# A nanobody against a plasmid stabilization protein

The target is a plasmid stabilization protein from Alphaproteobacteria, possibly a single domain of it.

Target: MPSVRYTRRARNDVDEIIEYIAHDNPSAAETFFHRLVGKFYDLAQSPLMGREHTEFGAEVRLLPFGNYIIFYRPETSGVIIVRVLHGARHLPAAFNSEG

Starting nanobody, numbered sequentially like the target: QVQLVESGGGVVQAGGSLRLSCAASGSDFRRVIKAWYRQAPGNVRRLVAAIGTARGRTNYEDSVRGRFTISRDNAENTVSLQMNSLKPEDTAIYYCNVREYELGPYSFGTSWGQGTQVTVSS

Backbone model:
């Protein structure tokens, strides 16, 4: 079965996004969470879906998701989610930061 | 399952203050969104204030901004709502709410307290 793994930074990214959405609309946060996790499993089943962007590291791929960008790498049996960042941020700086 | 127990409600004169508290048992407040909601008679339950875990960011309904303060205490697993300058329109049942989520196994759960009555008399 394809697997989804997460870096520490990716887990923190998801926490901040969910918190941000929930402050305005808690039901929207739940819906967004389910949609986001569903996309992670889509990526695990089709790891080449995102575009390769090696400026962020070997095998790093990006997939847009709403106002966010999912950064991930394919693995032997799935994917590892590396970051989830807002698309309006300066991505090279944000990718290398803690948040 | 997280269980939430509210306390601190009661009857108070307009202009007065109350402090609501919500204690969690069965879990800690690590990866949760904590909030207070209220439901006035004949109305739907509405968000009053929320506080997050990651950066502790707070959000308030416009009508309570500047009068109410949400806070958390990680050591005591509590979330509190300090309510100052109370008005009759603040009369409602106040509910503690915790939303928990996990990335593996994937879940998003919601827990509610039983509610505590706040009555603000003229």
């Amino acid at each position: 079965m394809p697997s989804v793994r997460y870096t520490r930074r990716a887990r923190n990214d998801v926490d901040e996004i969910i918190e941000y959405i929930a402050h305005d609309n808690p039901s929207a946060a739940e819906t967004f969470f389910h949609r986001l996790v569903g996309k992670f499993y889509d990526l695990a089943q089709s790891p080449l879906m995102g575009r390769e962007h090696t400026e962020f590291g070997a095998e790093v791929r990006l997939l847009p998701f709403g106002n966010y960008i999912i950064f991930y790498r394919p693995e032997t049996s799935g994917v590892i989610i590396v970051r989830v960042l807002h698309g309006a941020r300066h991505l090279p700086a944000a990718f290398n930061s803690e948040g | 399952q997280v269980q939430l127990v509210e306390s601190g409600g009661g009857v108070v004169q307009a202009g007065g203050s109350l402090r609501l508290s919500c204690a969690a048992s069965g879990s800690d407040f690590r990866r949760v969104i904590k909030a207070w909601y209220r439901q006035a008679p004949g109305n739907v339950r509405r968000l009053v204030a929320a506080i997050g875990t990651a950066r502790g960011r707070t959000n308030y309904e416009d009508s309570v901004r500047g009068r109410f303060t949400i806070s958390r205490d990680n050591a005591e697993n509590t979330v509190s709502l300090q309510m100052n300058s109370l008005k009759p329109e603040d009369t409602a049942i106040y509910y503690c709410n915790v939303r928990e989520y996990e990335l593996g196994p994937y879940s998003f759960g919601t827990s509610w307290g039983q509610g505590t009555q706040v009555t603000v008399s003229s």

Nothing here has been tested at the bench: the structures and all effects on binding are a model's predictions.

## CDR3 and its neighbouring loops

We begin with Y106P in the binder's CDR3, where the tyrosine rests against target V37. The mutant comes out ahead in the prediction. Proline keeps V37 and adds target F33 and Y41, so its compact ring probably nests better in this hydrophobic patch, and may also stiffen the loop. This becomes our incumbent, the design we build on and compare against.

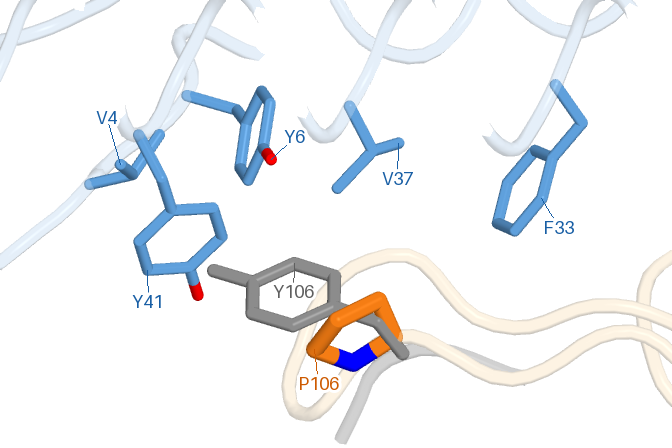
Y106P near target F33, V37 and Y41, with the old side chain gray, the new one orange and target residues blue. Here and below, any dashes link polar atoms that lie close in one sampled model; the text goes by what most predictions agree on, which may be fewer bonds.

Next, R99Y and Y101N together, both in CDR3. R99 touches target P26, while Y101 hydrogen-bonds to D15 and lies against I18 and F33. The predicted effect is strongly negative, and the model cannot place the binder reliably. Losing the ring at 101 is a plausible cause, but either swap could be responsible.

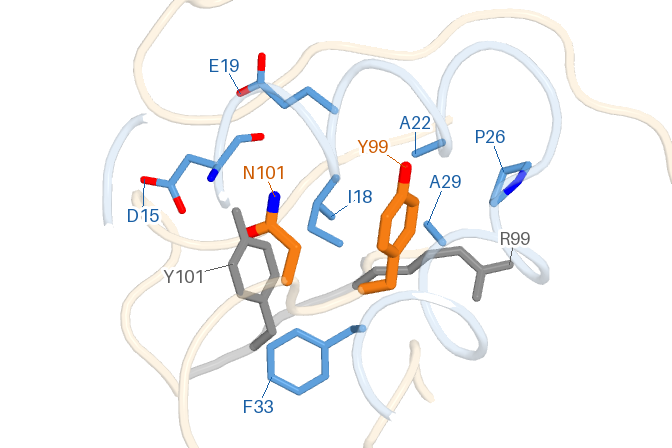
R99Y and Y101N, overlaid on the incumbent's pose, near target D15, I18, P26 and F33.

Over in CDR2, G52D replaces a glycine that just grazes target E19. The modelled interaction gets weaker. The aspartate presses against E19, acid beside acid, which suggests repulsion and perhaps crowding. Binder R55 also loses a hydrogen bond to the backbone of target G99.

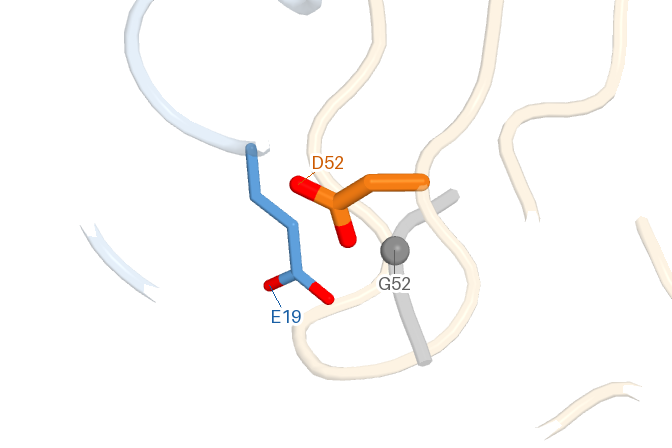
G52D beside target E19.

Now we pair Y101D with F108L. Y101 holds target D15, I18 and F33, and F108, also in CDR3, sits against A29, E30 and F33. By the model, this mutant is far less likely to bind, and its placement is uncertain. Two aromatic rings go at once and an acid arrives near target D15; any of this could matter.

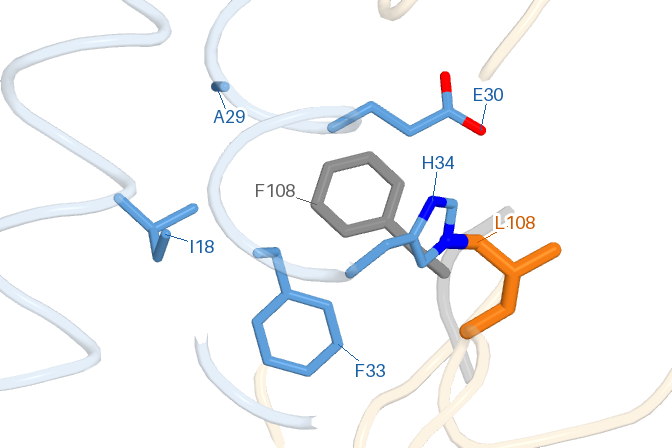
F108L near target A29, E30 and F33.

The next mutant combines T53L and F108E. T53, in CDR2, only brushes target E19, whereas F108 covers the patch from A29 to F33. It falls far behind in the prediction, with no dependable complex. A glutamate near target E30 looks unfavorable, though we cannot separate it from the leucine.

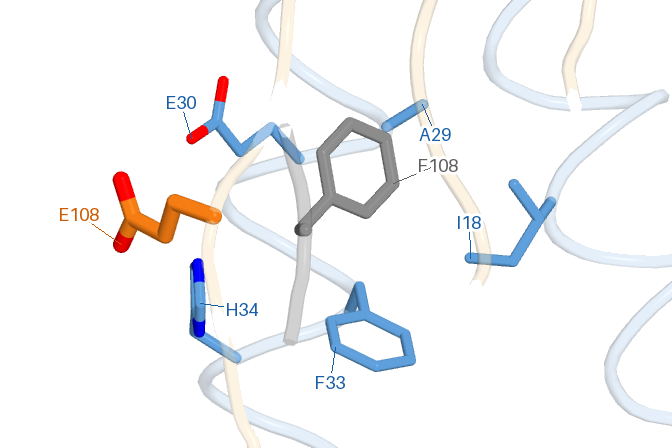
F108E, overlaid on the incumbent's pose, near target A29, E30 and F33.

Back to the proline, which touches target F33, V37 and Y41, for the single swap P106L. The modelled interaction gets much weaker, and no trustworthy arrangement emerges. Leucine is hydrophobic too, so the advantage of proline probably lies in its shape or its restraint on the backbone.

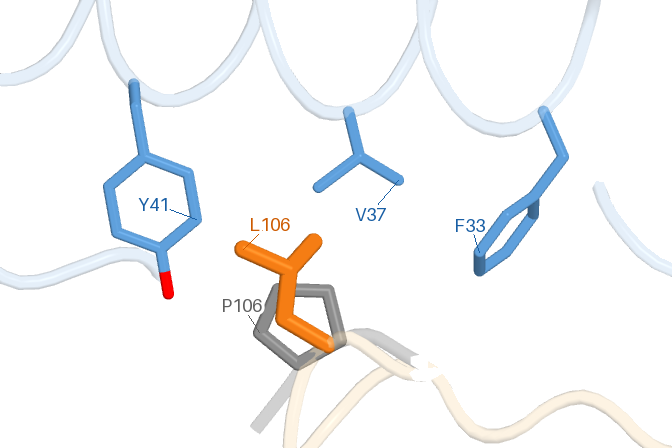
P106L near target F33, V37 and Y41.

## Around target E19, H23 and F33

Take I33M, in CDR1, with G52R. I33 lightly touches target I18 and A22, and G52 skims E19. Here the predicted effect is heavily negative, and the model settles on no convincing complex. Arginine might have complemented E19, but there may be no room for it; the methionine could also be at fault.

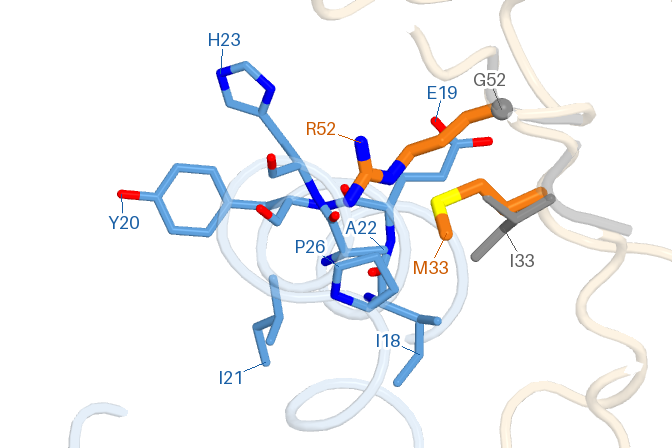
I33M and G52R, overlaid on the incumbent's pose, near target I18, E19, A22 and H23.

With F108D we change only the ring that lies against target A29, E30 and F33. The mutant is much less likely to bind, by the model, which cannot position it with confidence. So changing 108 alone can be enough to undo the predicted interface. Aspartate presumably leaves a hydrophobic surface uncovered while bringing negative charge toward target E30.

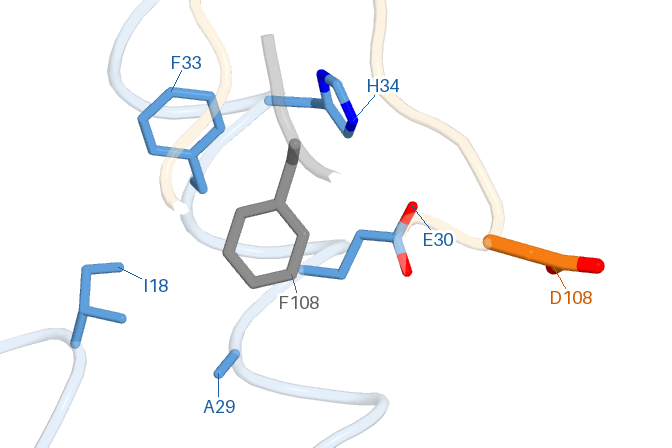
F108D, overlaid on the incumbent's pose, near target A29, E30 and F33.

G52Y and P106K change the glycine at the edge of target E19 and the proline on F33, V37 and Y41. In the prediction, the pair lands far behind. The tyrosine reaches target E19 and H23, but the lysine finds no lasting partner, and binder R55 loses its bond to target G99. Vacating the hydrophobic patch is a likely cost, possibly compounded by bulk at 52.

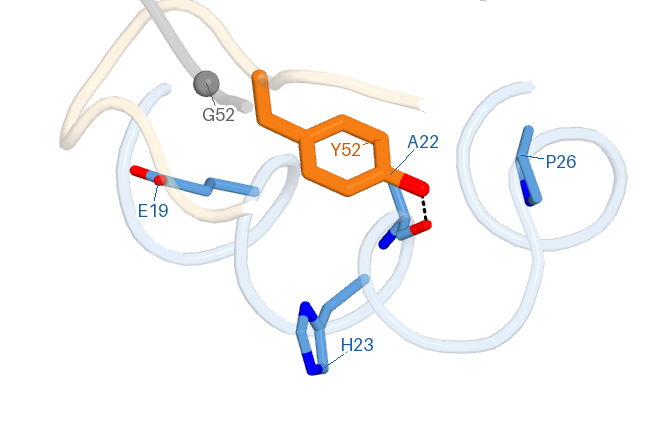
G52Y near target E19, A22 and H23.

Then comes I33W with F108H. The isoleucine is in faint contact with target I18 and A22, and the phenylalanine meets A29, E30 and F33. The predicted effect is large and negative, leaving the binding geometry unresolved. Histidine may be too polar for this patch, or tryptophan too large for position 33.

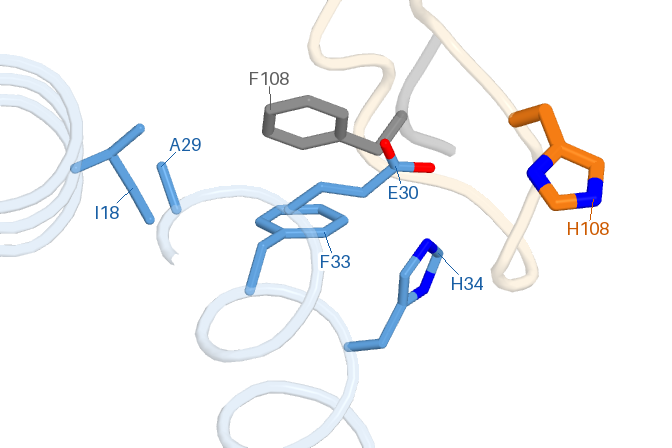
F108H, overlaid on the incumbent's pose, near target A29, E30 and F33.

Y101H alters just the tyrosine that hydrogen-bonds to target D15 and touches I18 and F33. The modelled interaction weakens. Histidine keeps all those contacts, although binder R31 slips off D15. The contacts explain little here; perhaps a smaller, more polar ring buries I18 and F33 less well.

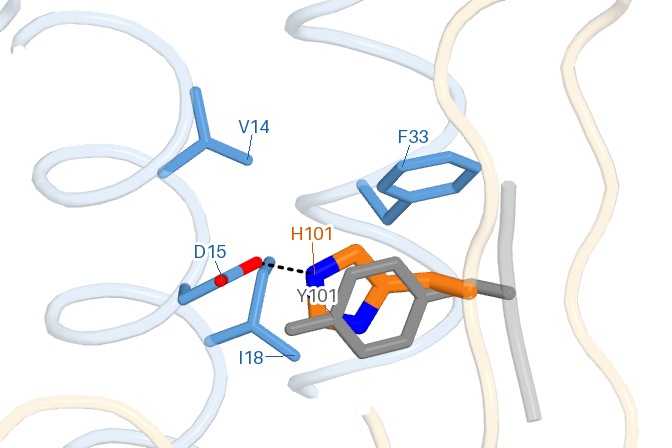
Y101H near target D15, I18 and F33.

Consider N59Y with E102D. In CDR2, N59 hydrogen-bonds to both the backbone and side chain of target H23; in CDR3, E102 hardly reaches F33. The prediction comes out about level. Tyrosine touches H23 without the hydrogen bonds, and aspartate stays marginal. Binder R57 gains a salt bridge to target E16, while R31 leaves target D15 and R55 leaves target G99. These changes may cancel, and we keep the incumbent.

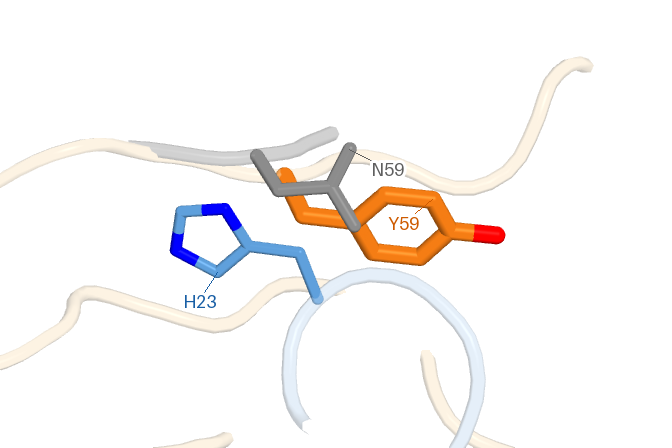
N59Y beside target H23.

## Target R11 and the acidic stripe

Now A54I and Y101W. A54, in CDR2, touches target D15 and hydrogen-bonds through its backbone to E19; Y101 spans D15, I18 and F33. By the model, the mutant is more likely to bind. Both new residues keep the old contacts and also lie against E19, and tryptophan still hydrogen-bonds to D15. Binder E102 gains a salt bridge to target R11, though R55 releases target G99. Larger side chains probably fill the interface better, but we cannot divide the credit. Both swaps join the incumbent.

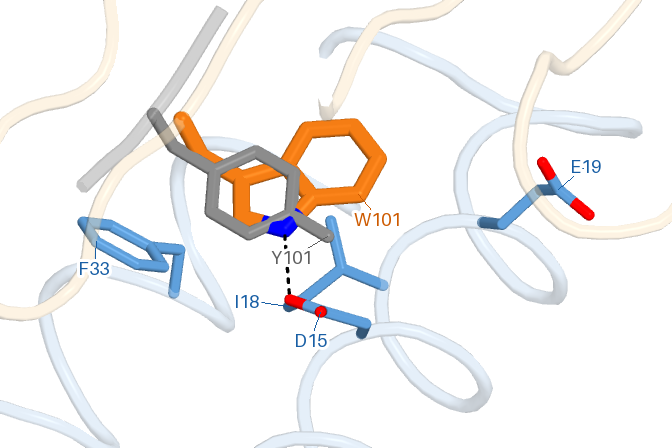
Y101W near target D15, I18, E19 and F33.

On this background we try I33R with G56T. I33 now rests on target E19 and A22, and G56, in CDR2, just reaches E19. This mutant trails by a wide margin in the prediction, with no reliable placement. Arginine may fit poorly in a snug spot, or the loop may need glycine's flexibility.

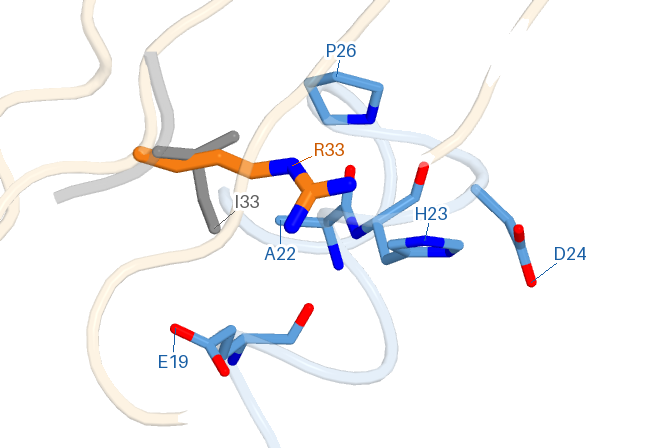
I33R, overlaid on the incumbent's pose, near target E19, A22 and H23.

E102I replaces the glutamate that forms the salt bridge with target R11. The predicted effect is roughly neutral. Isoleucine merely brushes target F33, so that bridge seems to contribute little on balance. E102 stays.

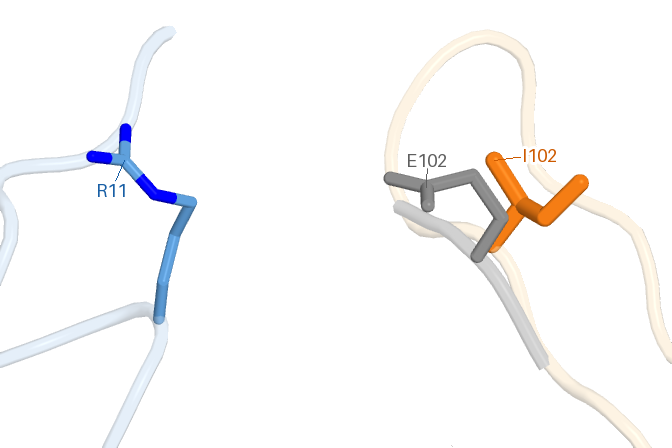
E102I near target R11.

Next we combine R57L in CDR2 with G104D in CDR3. R57 lies along target Y20 and H23, and G104 scarcely touches R11. The modelled interaction gets much stronger. Leucine keeps Y20 and H23 and adds E19, while aspartate forms a salt bridge with R11. Binder I33 now reaches target H23, I54 reaches E16, and the G56 backbone hydrogen-bonds to E19.

Binder R31 no longer sits near the like charge of target R11, but it loses its salt bridge to D15, as R55 does to E16. Closer packing and a well-placed acid could both help; neither swap is tested alone. We carry both forward.

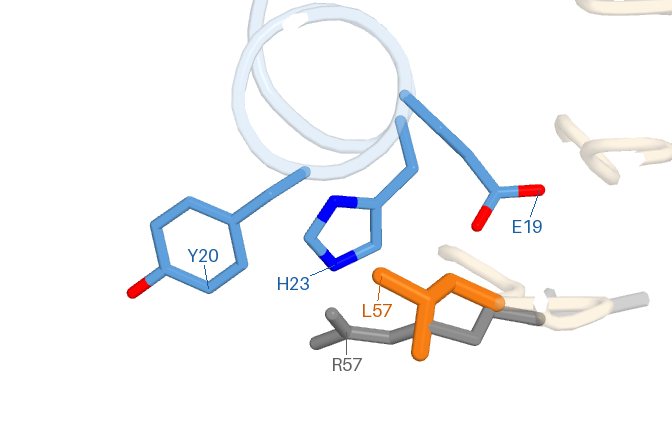
R57L near target E19, Y20 and H23.

Now G56Y with S107G. G56 makes that backbone bond to target E19, and S107, in CDR3, only grazes F33. The predicted effect is sharply negative. The bond disappears, leaving tyrosine in slight contact with E19, while glycine at 107 stays marginal. Binder R55 regains its bridge to target E16, but I33 loses H23, I54 loses E16 and L57 loses Y20. Tyrosine probably disturbs the CDR2 turn, although a looser CDR3 may contribute.

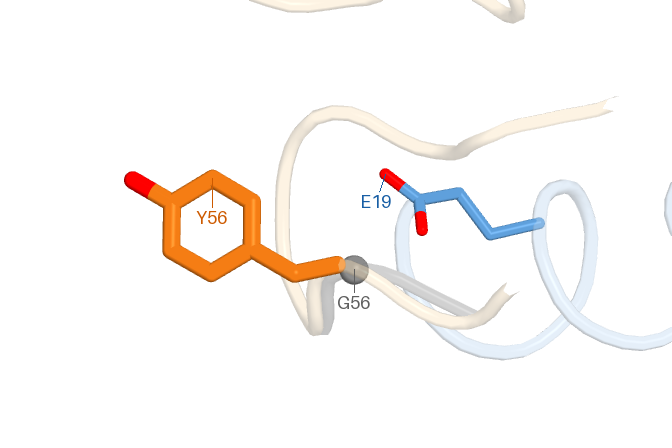
G56Y beside target E19.

## What this target wants

The best design carries A54I, R57L, Y101W, G104D and Y106P. It comes out far ahead of the start in the prediction, with a confidently modelled interface.

Its sequence: QVQLVESGGGVVQAGGSLRLSCAASGSDFRRVIKAWYRQAPGNVRRLVAAIGTIRGLTNYEDSVRGRFTISRDNAENTVSLQMNSLKPEDTAIYYCNVREWELDPPSFGTSWGQGTQVTVSS

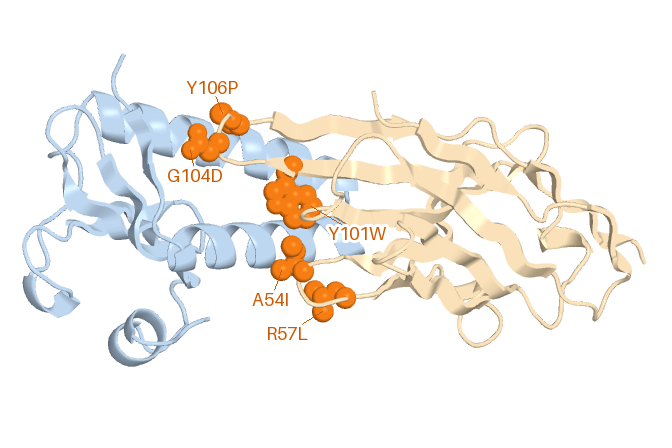
The whole final complex, with the target pale blue, the binder pale orange and side chains that differ from the start as orange spheres.

The predictions favor a CDR3 that covers the hydrophobic surface around target F33. That means a large aromatic at binder 101 that can also donate a hydrogen bond to target D15, proline at 106 against V37, and phenylalanine at 108 beside A29 and E30. Binder L103, never varied, covers target Y6, R11 and V14, and the best design meets R11 with an acid at 104. Position 102 appears tolerant.

In CDR2, they favor backbone hydrogen bonds from binder 53 through 56 to target E19, flanked by aliphatic side chains at 54 and 57, the latter against target Y20 and H23. Keeping I33 and the glycines at 52 and 56 is the cautious choice, though most evidence there comes from paired swaps.

They argue against acids at binder 52 and 108, near target E19 and E30, against smaller polar residues at 101, and against giving up the proline at 106. Although much of this target face is acidic, the modelled gains come mainly with closer fit, and neither mutant that adds an arginine comes out ahead.